User: What surface does this nanobody cover on its target, a DUF1883 domain-containing protein?

Target: MSNFIHSREFLSAGDIVIVECDHQCNVRVMDDANFQDYRRGGQHRYYGGFYQRLPARIAIPHDGYWNTTIDLGGGRANIRYNIGYLKNRAA

Starting nanobody: EVQLVESGGGVVQPGGSLRLSCVASRIDYNPELMAWYRQTPGNQRDWLATILLSGETHYADSVKGRFTVSRDNAKNTVYLQMNSLRPEDTALYYCRDLINNYWGQGTLVTVSS

A model of the two together, with the target as the first chain:
Amino acid sequence: MSNFIHSREFLSAGDIVIVECDHQCNVRVMDDANFQDYRRGGQHRYYGGFYQRLPARIAIPHDGYWNTTIDLGGGRANIRYNIGYLKNRAA
Amino acid sequence: EVQLVESGGGVVQPGGSLRLSCVASRIDYNPELMAWYRQTPGNQRDWLATILLSGETHYADSVKGRFTVSRDNAKNTVYLQMNSLRPEDTALYYCRDLINNYWGQGTLVTVSS
């Protein structure tokens, strides 16, 4: 099947997705529709990209459910990772 | 540091229009993500719209079709055009830099007959 790590979370505008990984990787943050396109191998829109240095910090532009993925460009490896969220920044 | 200053609030009748401005205190300040919020007494600030440096925009369902966010990067200014205003749009309106988490002090919009 697909070789990627995935987390889905409701996030608000201004929340930050923080991805840590012990390997350079692609980190993508997508809405549900674009995540379905990503899974199918189709064209999709996302925030993020390829990170040679971690952690990656990706700001959320609007409220909604967001899908964060980590992949190694088709490669496989046992990696240590964390997907975290910095929330409640709208004080 | 940077200060964000909203203006353009006022009293308007239902069905009317207002244009809000958010001006940054520094001329080189063009953050990637700028947003508008509003707050009624006793409630959390509600997100309304986001505009990216590219011009890409996003809107809350409650204001789609009635509000338009835009930006003029040469003036370090973000605008919110509010049309077809309703009494429930009465609120204190804030702009926010989503990246650096700076807020303005707000500008009051009152929609009443």

Advisor: It covers strand and loop residues around the target's A13, Y47, A59 to H62, and R89. Numbering is sequential along each chain, not by antibody convention. All structures and binding effects here come from computation rather than experiment.

User: The starting nanobody is our baseline. What about T50H/E56L/H58V in its CDR2? T50 hydrogen-bonds to the target's P61 backbone, E56 to target Y47, and H58 rests against target H62.

Advisor: This design is predicted to be severely damaging, with no reliable binding arrangement. No single replacement can be blamed.

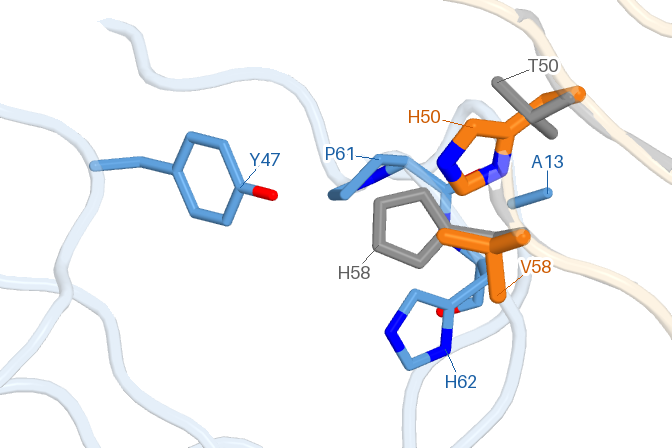
T50H and H58V overlaid on the baseline pose near A13, Y47, P61 and H62, with old side chains gray, new ones orange and target residues blue. Throughout, dashed lines are the polar contacts of just the one model drawn; the text goes by what most predictions agree on, which may be fewer bonds.

User: And E56H alone, changing that partner of target Y47?

Advisor: It is predicted to be very damaging, leaving the placement uncertain. Histidine may not reproduce glutamate's hydrogen bond in this setting.

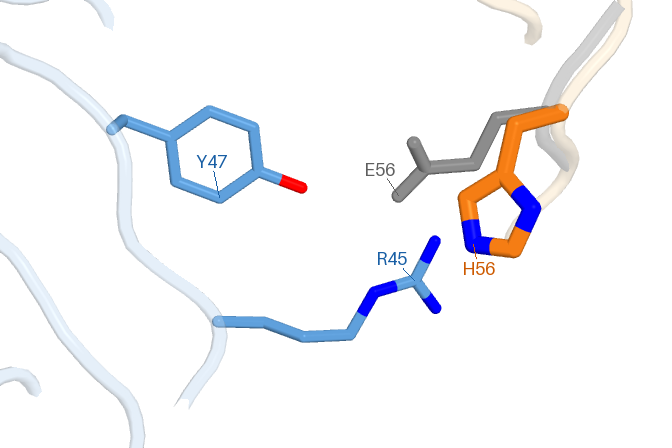
E56H overlaid on the baseline pose, with target R45 and Y47.

User: What about T50L/R96V/L98Y? T50 holds target P61. In CDR3, R96 and L98 bond to target R89, and L98 also touches target A13 and G14.

Advisor: Severe damage is predicted, and no dependable complex emerges. Removing two polar side chains and adding a bulky ring could each contribute.

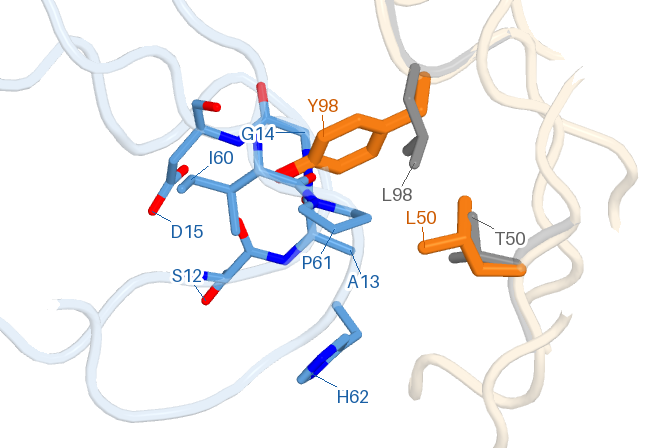
L98Y and T50L overlaid on the baseline pose, around target A13, G14 and P61.

User: How does H58Y fare, where histidine meets target H62?

Advisor: It is predicted to be highly damaging. The binder has no clear placement, and the contacts do not explain why.

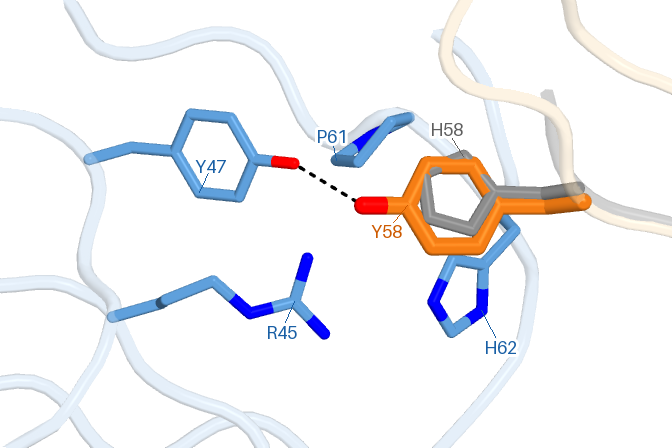
H58Y with target R45, Y47, P61 and H62.

User: In CDR1, L33 lies against target A59 and P61. What does L33V do?

Advisor: The prediction is heavy damage, with no settled pose. Valine may be too short to reach that nonpolar patch.

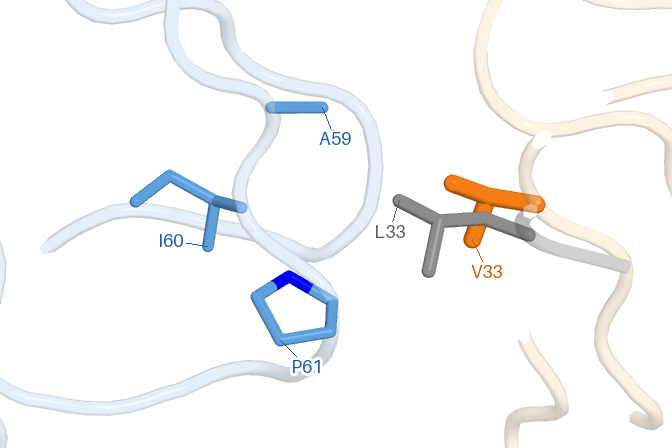
L33V with target A59, I60 and P61.

User: What about L98M, beside target A13 and G14?

Advisor: That is predicted to be severely damaging, with the docking unresolved. Flexible methionine may fit these small residues less well than branched leucine.

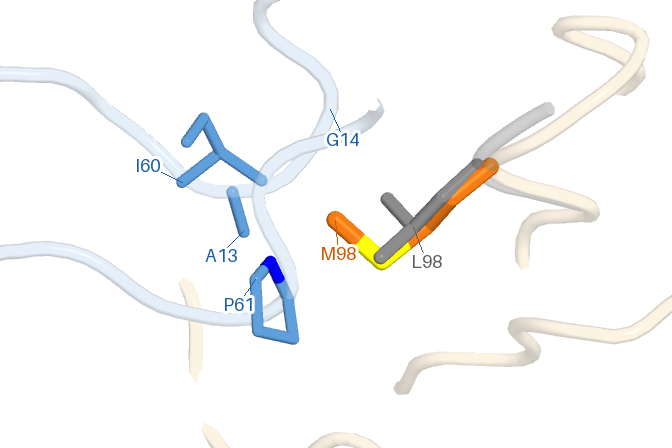
L98M overlaid on the baseline pose, with target A13, G14, I60 and P61.

User: And L98V at the same spot?

Advisor: Valine is also predicted to be very damaging, without a trustworthy pose. Both replacements are hydrophobic, so leucine's particular shape seems to matter.

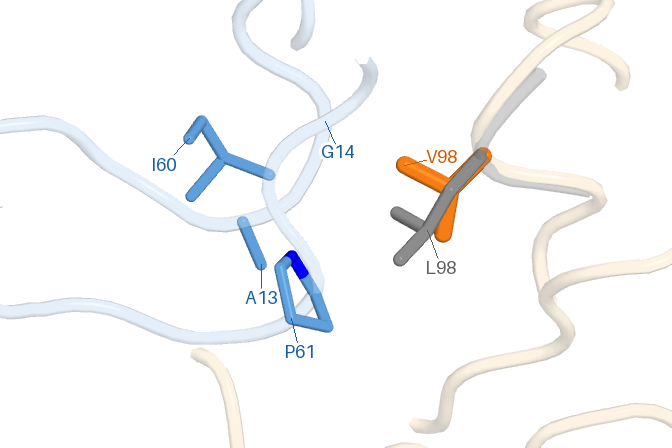
L98V overlaid on the baseline pose, with target A13, G14, I60 and P61.

User: What does E56L do alone, given glutamate's bond to target Y47?

Advisor: It is predicted to be strongly damaging, and the placement becomes unreliable. Leucine's side chain cannot hydrogen-bond, which may contribute, although polar histidine fares badly on this baseline too.

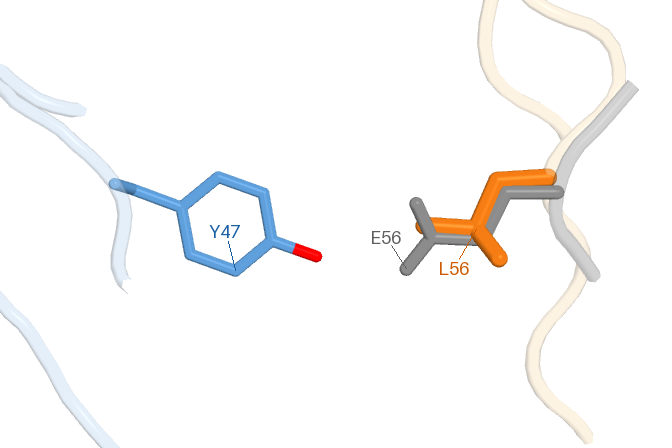
E56L with target Y47.

User: What about L33M, against target A59 and P61?

Advisor: This replacement is predicted to be advantageous and enters the baseline. M33 keeps both contacts, while the binder's L98 gains target P61 and its I99 gains target A59. Given the valine result, a longer, flexible chain probably seats better here.

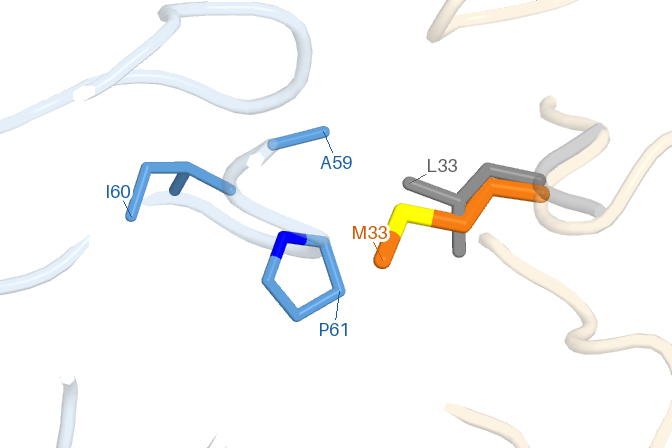
L33M with target A59, I60 and P61.

User: In CDR2, L52 only grazes target Y47 and P61. How about L52Y?

Advisor: Severe damage is predicted, with no credible pose. There may be too little room for an aromatic ring.

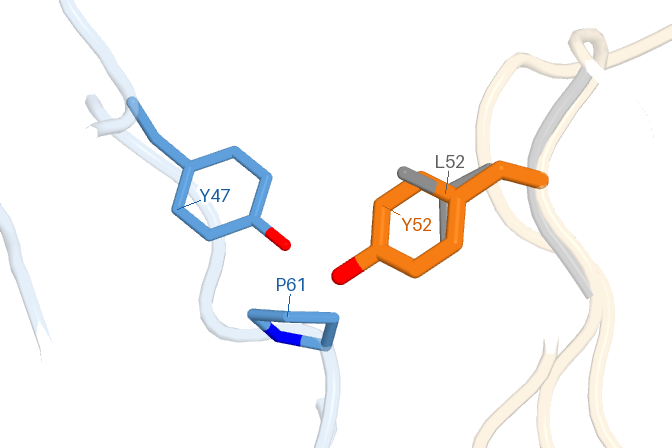
L52Y overlaid on the baseline pose, with target Y47 and P61.

User: And I99L in CDR3, where isoleucine touches target A59?

Advisor: It is predicted to be advantageous, so the baseline becomes L33M/I99L. L99 keeps A59 and makes a backbone hydrogen bond to target R89. The binder's M33 and L52 gain target Y47, while its L98 loses target A13. Moving the branch farther from the backbone may let the loop settle better.

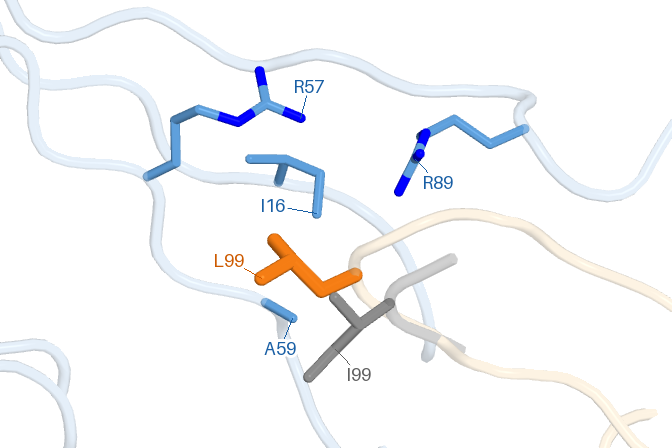
I99L with target I16, R57, A59 and R89.

User: What about L52P/E56H/H58Y? L52 now contacts target Y47, E56 bonds to it and forms a salt bridge with target R45, and H58 touches target H62.

Advisor: The combination is predicted to be advantageous, and all three join the baseline. P52 stays against Y47, and H56 touches and hydrogen-bonds to R45. Y58 hydrogen-bonds to Y47 and lies against it and target P61 and H62. The binder's Y37 loses its bond to the target's A13 backbone.

E56H and H58Y are each predicted to be damaging alone in the starting nanobody, so context matters. Proline may reshape CDR2, or the earlier replacements may help, but no design isolates the cause.

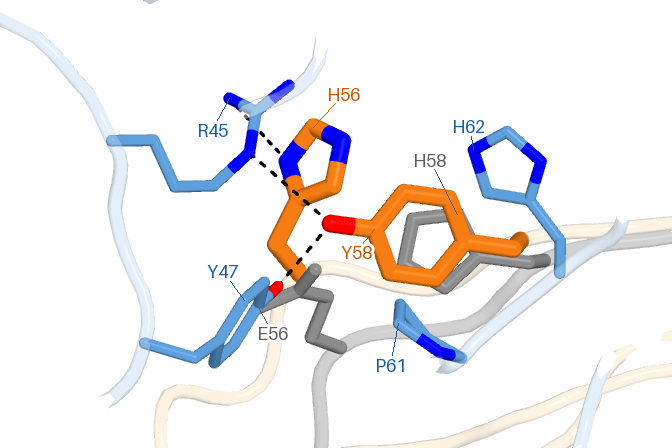
H58Y and E56H with target R45, Y47, P61 and H62.

User: How does S54R/Y58L/L98G fare? In CDR2, S54 skims target Y47 and Y58 spans target Y47, P61 and H62. L98 meets target G14 and R89.

Advisor: It is predicted to be highly damaging, with no convincing placement. Losing the tyrosine ring and leucine side chain plausibly strips away packing, though the effects cannot be separated.

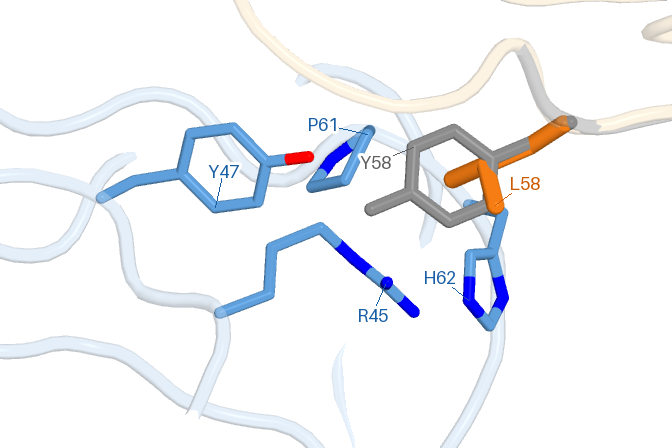
Y58L overlaid on the baseline pose, with target R45, Y47, P61 and H62.

User: And L99V? Leucine now reaches target I16, R57 and A59, with its backbone bonded to target R89.

Advisor: The predicted effect is very damaging. V99 only brushes I16 and A59, and the backbone bond disappears. The binder's R96 loses target R89 and A90, though its Y37 gains A90 and its L98 gains target A13 and P61. Valine is shorter and, like isoleucine, branches near the backbone, which may suit this site less well.

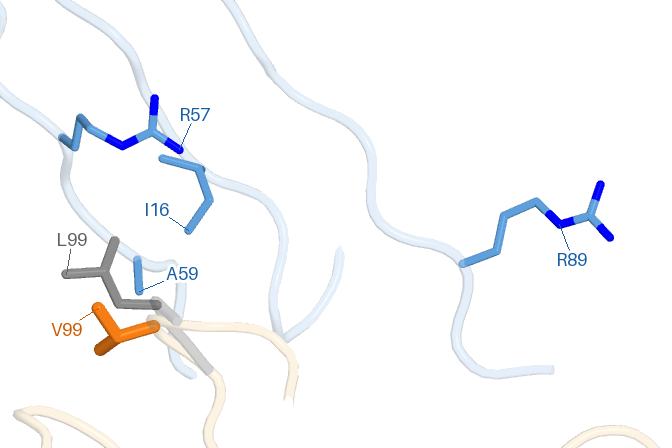
L99V with target I16, R57, A59 and R89.

User: What about M33G, where methionine touches target Y47, A59 and P61?

Advisor: It is predicted to be severely damaging, leaving no reliable pose. Glycine presumably leaves a gap, consistent with the valine result here.

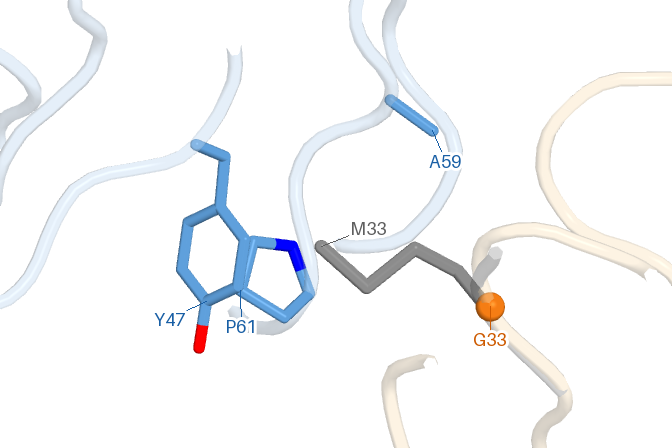
M33G overlaid on the baseline pose, with target Y47, A59 and P61.

User: R96 touches target A90 and bonds to the backbone of target R89, near that residue's positive charge. What does R96E do?

Advisor: Reversing the charge is predicted to be strongly damaging. E96 finds no lasting contact. The binder's L99 switches its backbone bond from target R89 to R57, its H56 loses the bond to target R45, and its W103 loses target A90. Arginine's reach and hydrogen-bond donation apparently outweigh the repulsion.

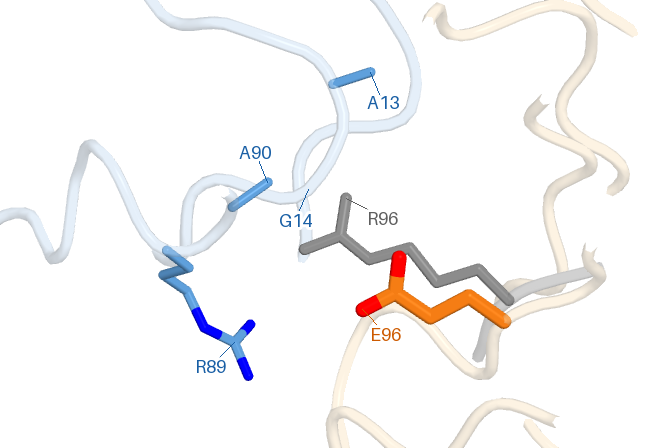
R96E with target A13, G14, R89 and A90.

User: And E32D/S54F/N100D? E32 in CDR1 and S54 lightly touch target Y47, as N100 in CDR3 does target R89.

Advisor: Together they are predicted to be very damaging. D32 and F54 make no steady contact, and D100 merely grazes target R57 and R89. These marginal contacts do not explain so large a loss.

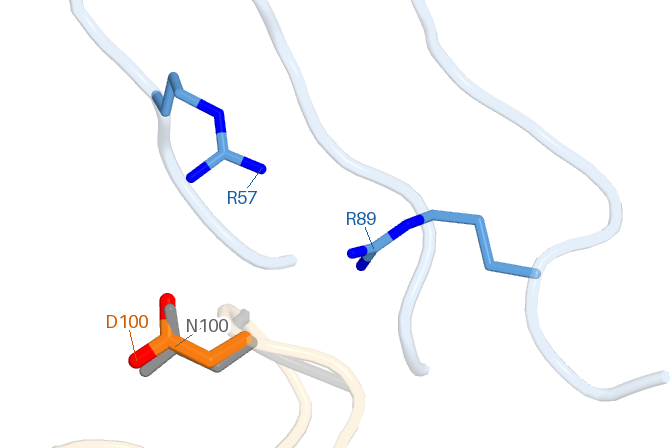
N100D with target R57 and R89.

User: Which design is best overall?

Advisor: The baseline carrying L33M/L52P/E56H/H58Y/I99L, which is predicted to be highly advantageous over the start and has a confidently modelled interface.

Final nanobody: EVQLVESGGGVVQPGGSLRLSCVASRIDYNPEMMAWYRQTPGNQRDWLATIPLSGHTYYADSVKGRFTVSRDNAKNTVYLQMNSLRPEDTALYYCRDLLNNYWGQGTLVTVSS

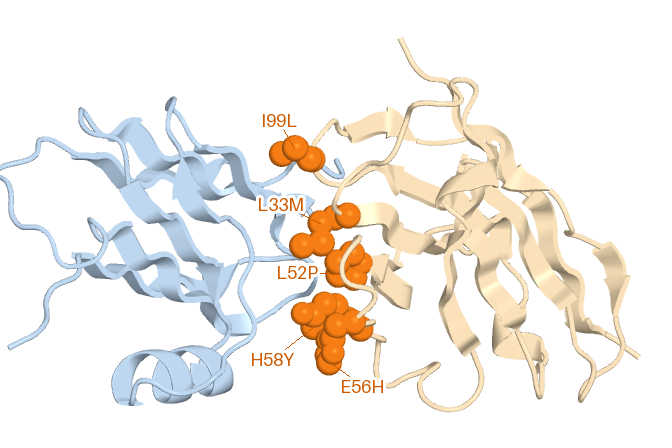
The whole final complex, with the target pale blue, the binder pale orange and side chains that differ from the start as orange spheres.

User: What does this target want from a binder?

Advisor: The predictions favor nonpolar side chains of particular shapes: methionine at binder position 33 over target Y47, A59 and P61, leucine at 98 against target G14, and leucine at 99 against target I16, R57 and A59.

In CDR2, they favor P52, H56 and Y58 as a set facing target R45, Y47, P61 and H62, with T50 retaining its bond to the target's P61 backbone. Target R89 is held by the side chain of binder R96, by N101 and by the backbones of L98 and L99. The framework's W47 covers target A13 and H62, and its W103 covers target A90.

They disfavor shorter side chains at binder positions 33, 98 and 99, methionine at 98, tyrosine at 52, leucine at 56 and glutamate at 96, as well as E56H or H58Y alone in the starting nanobody.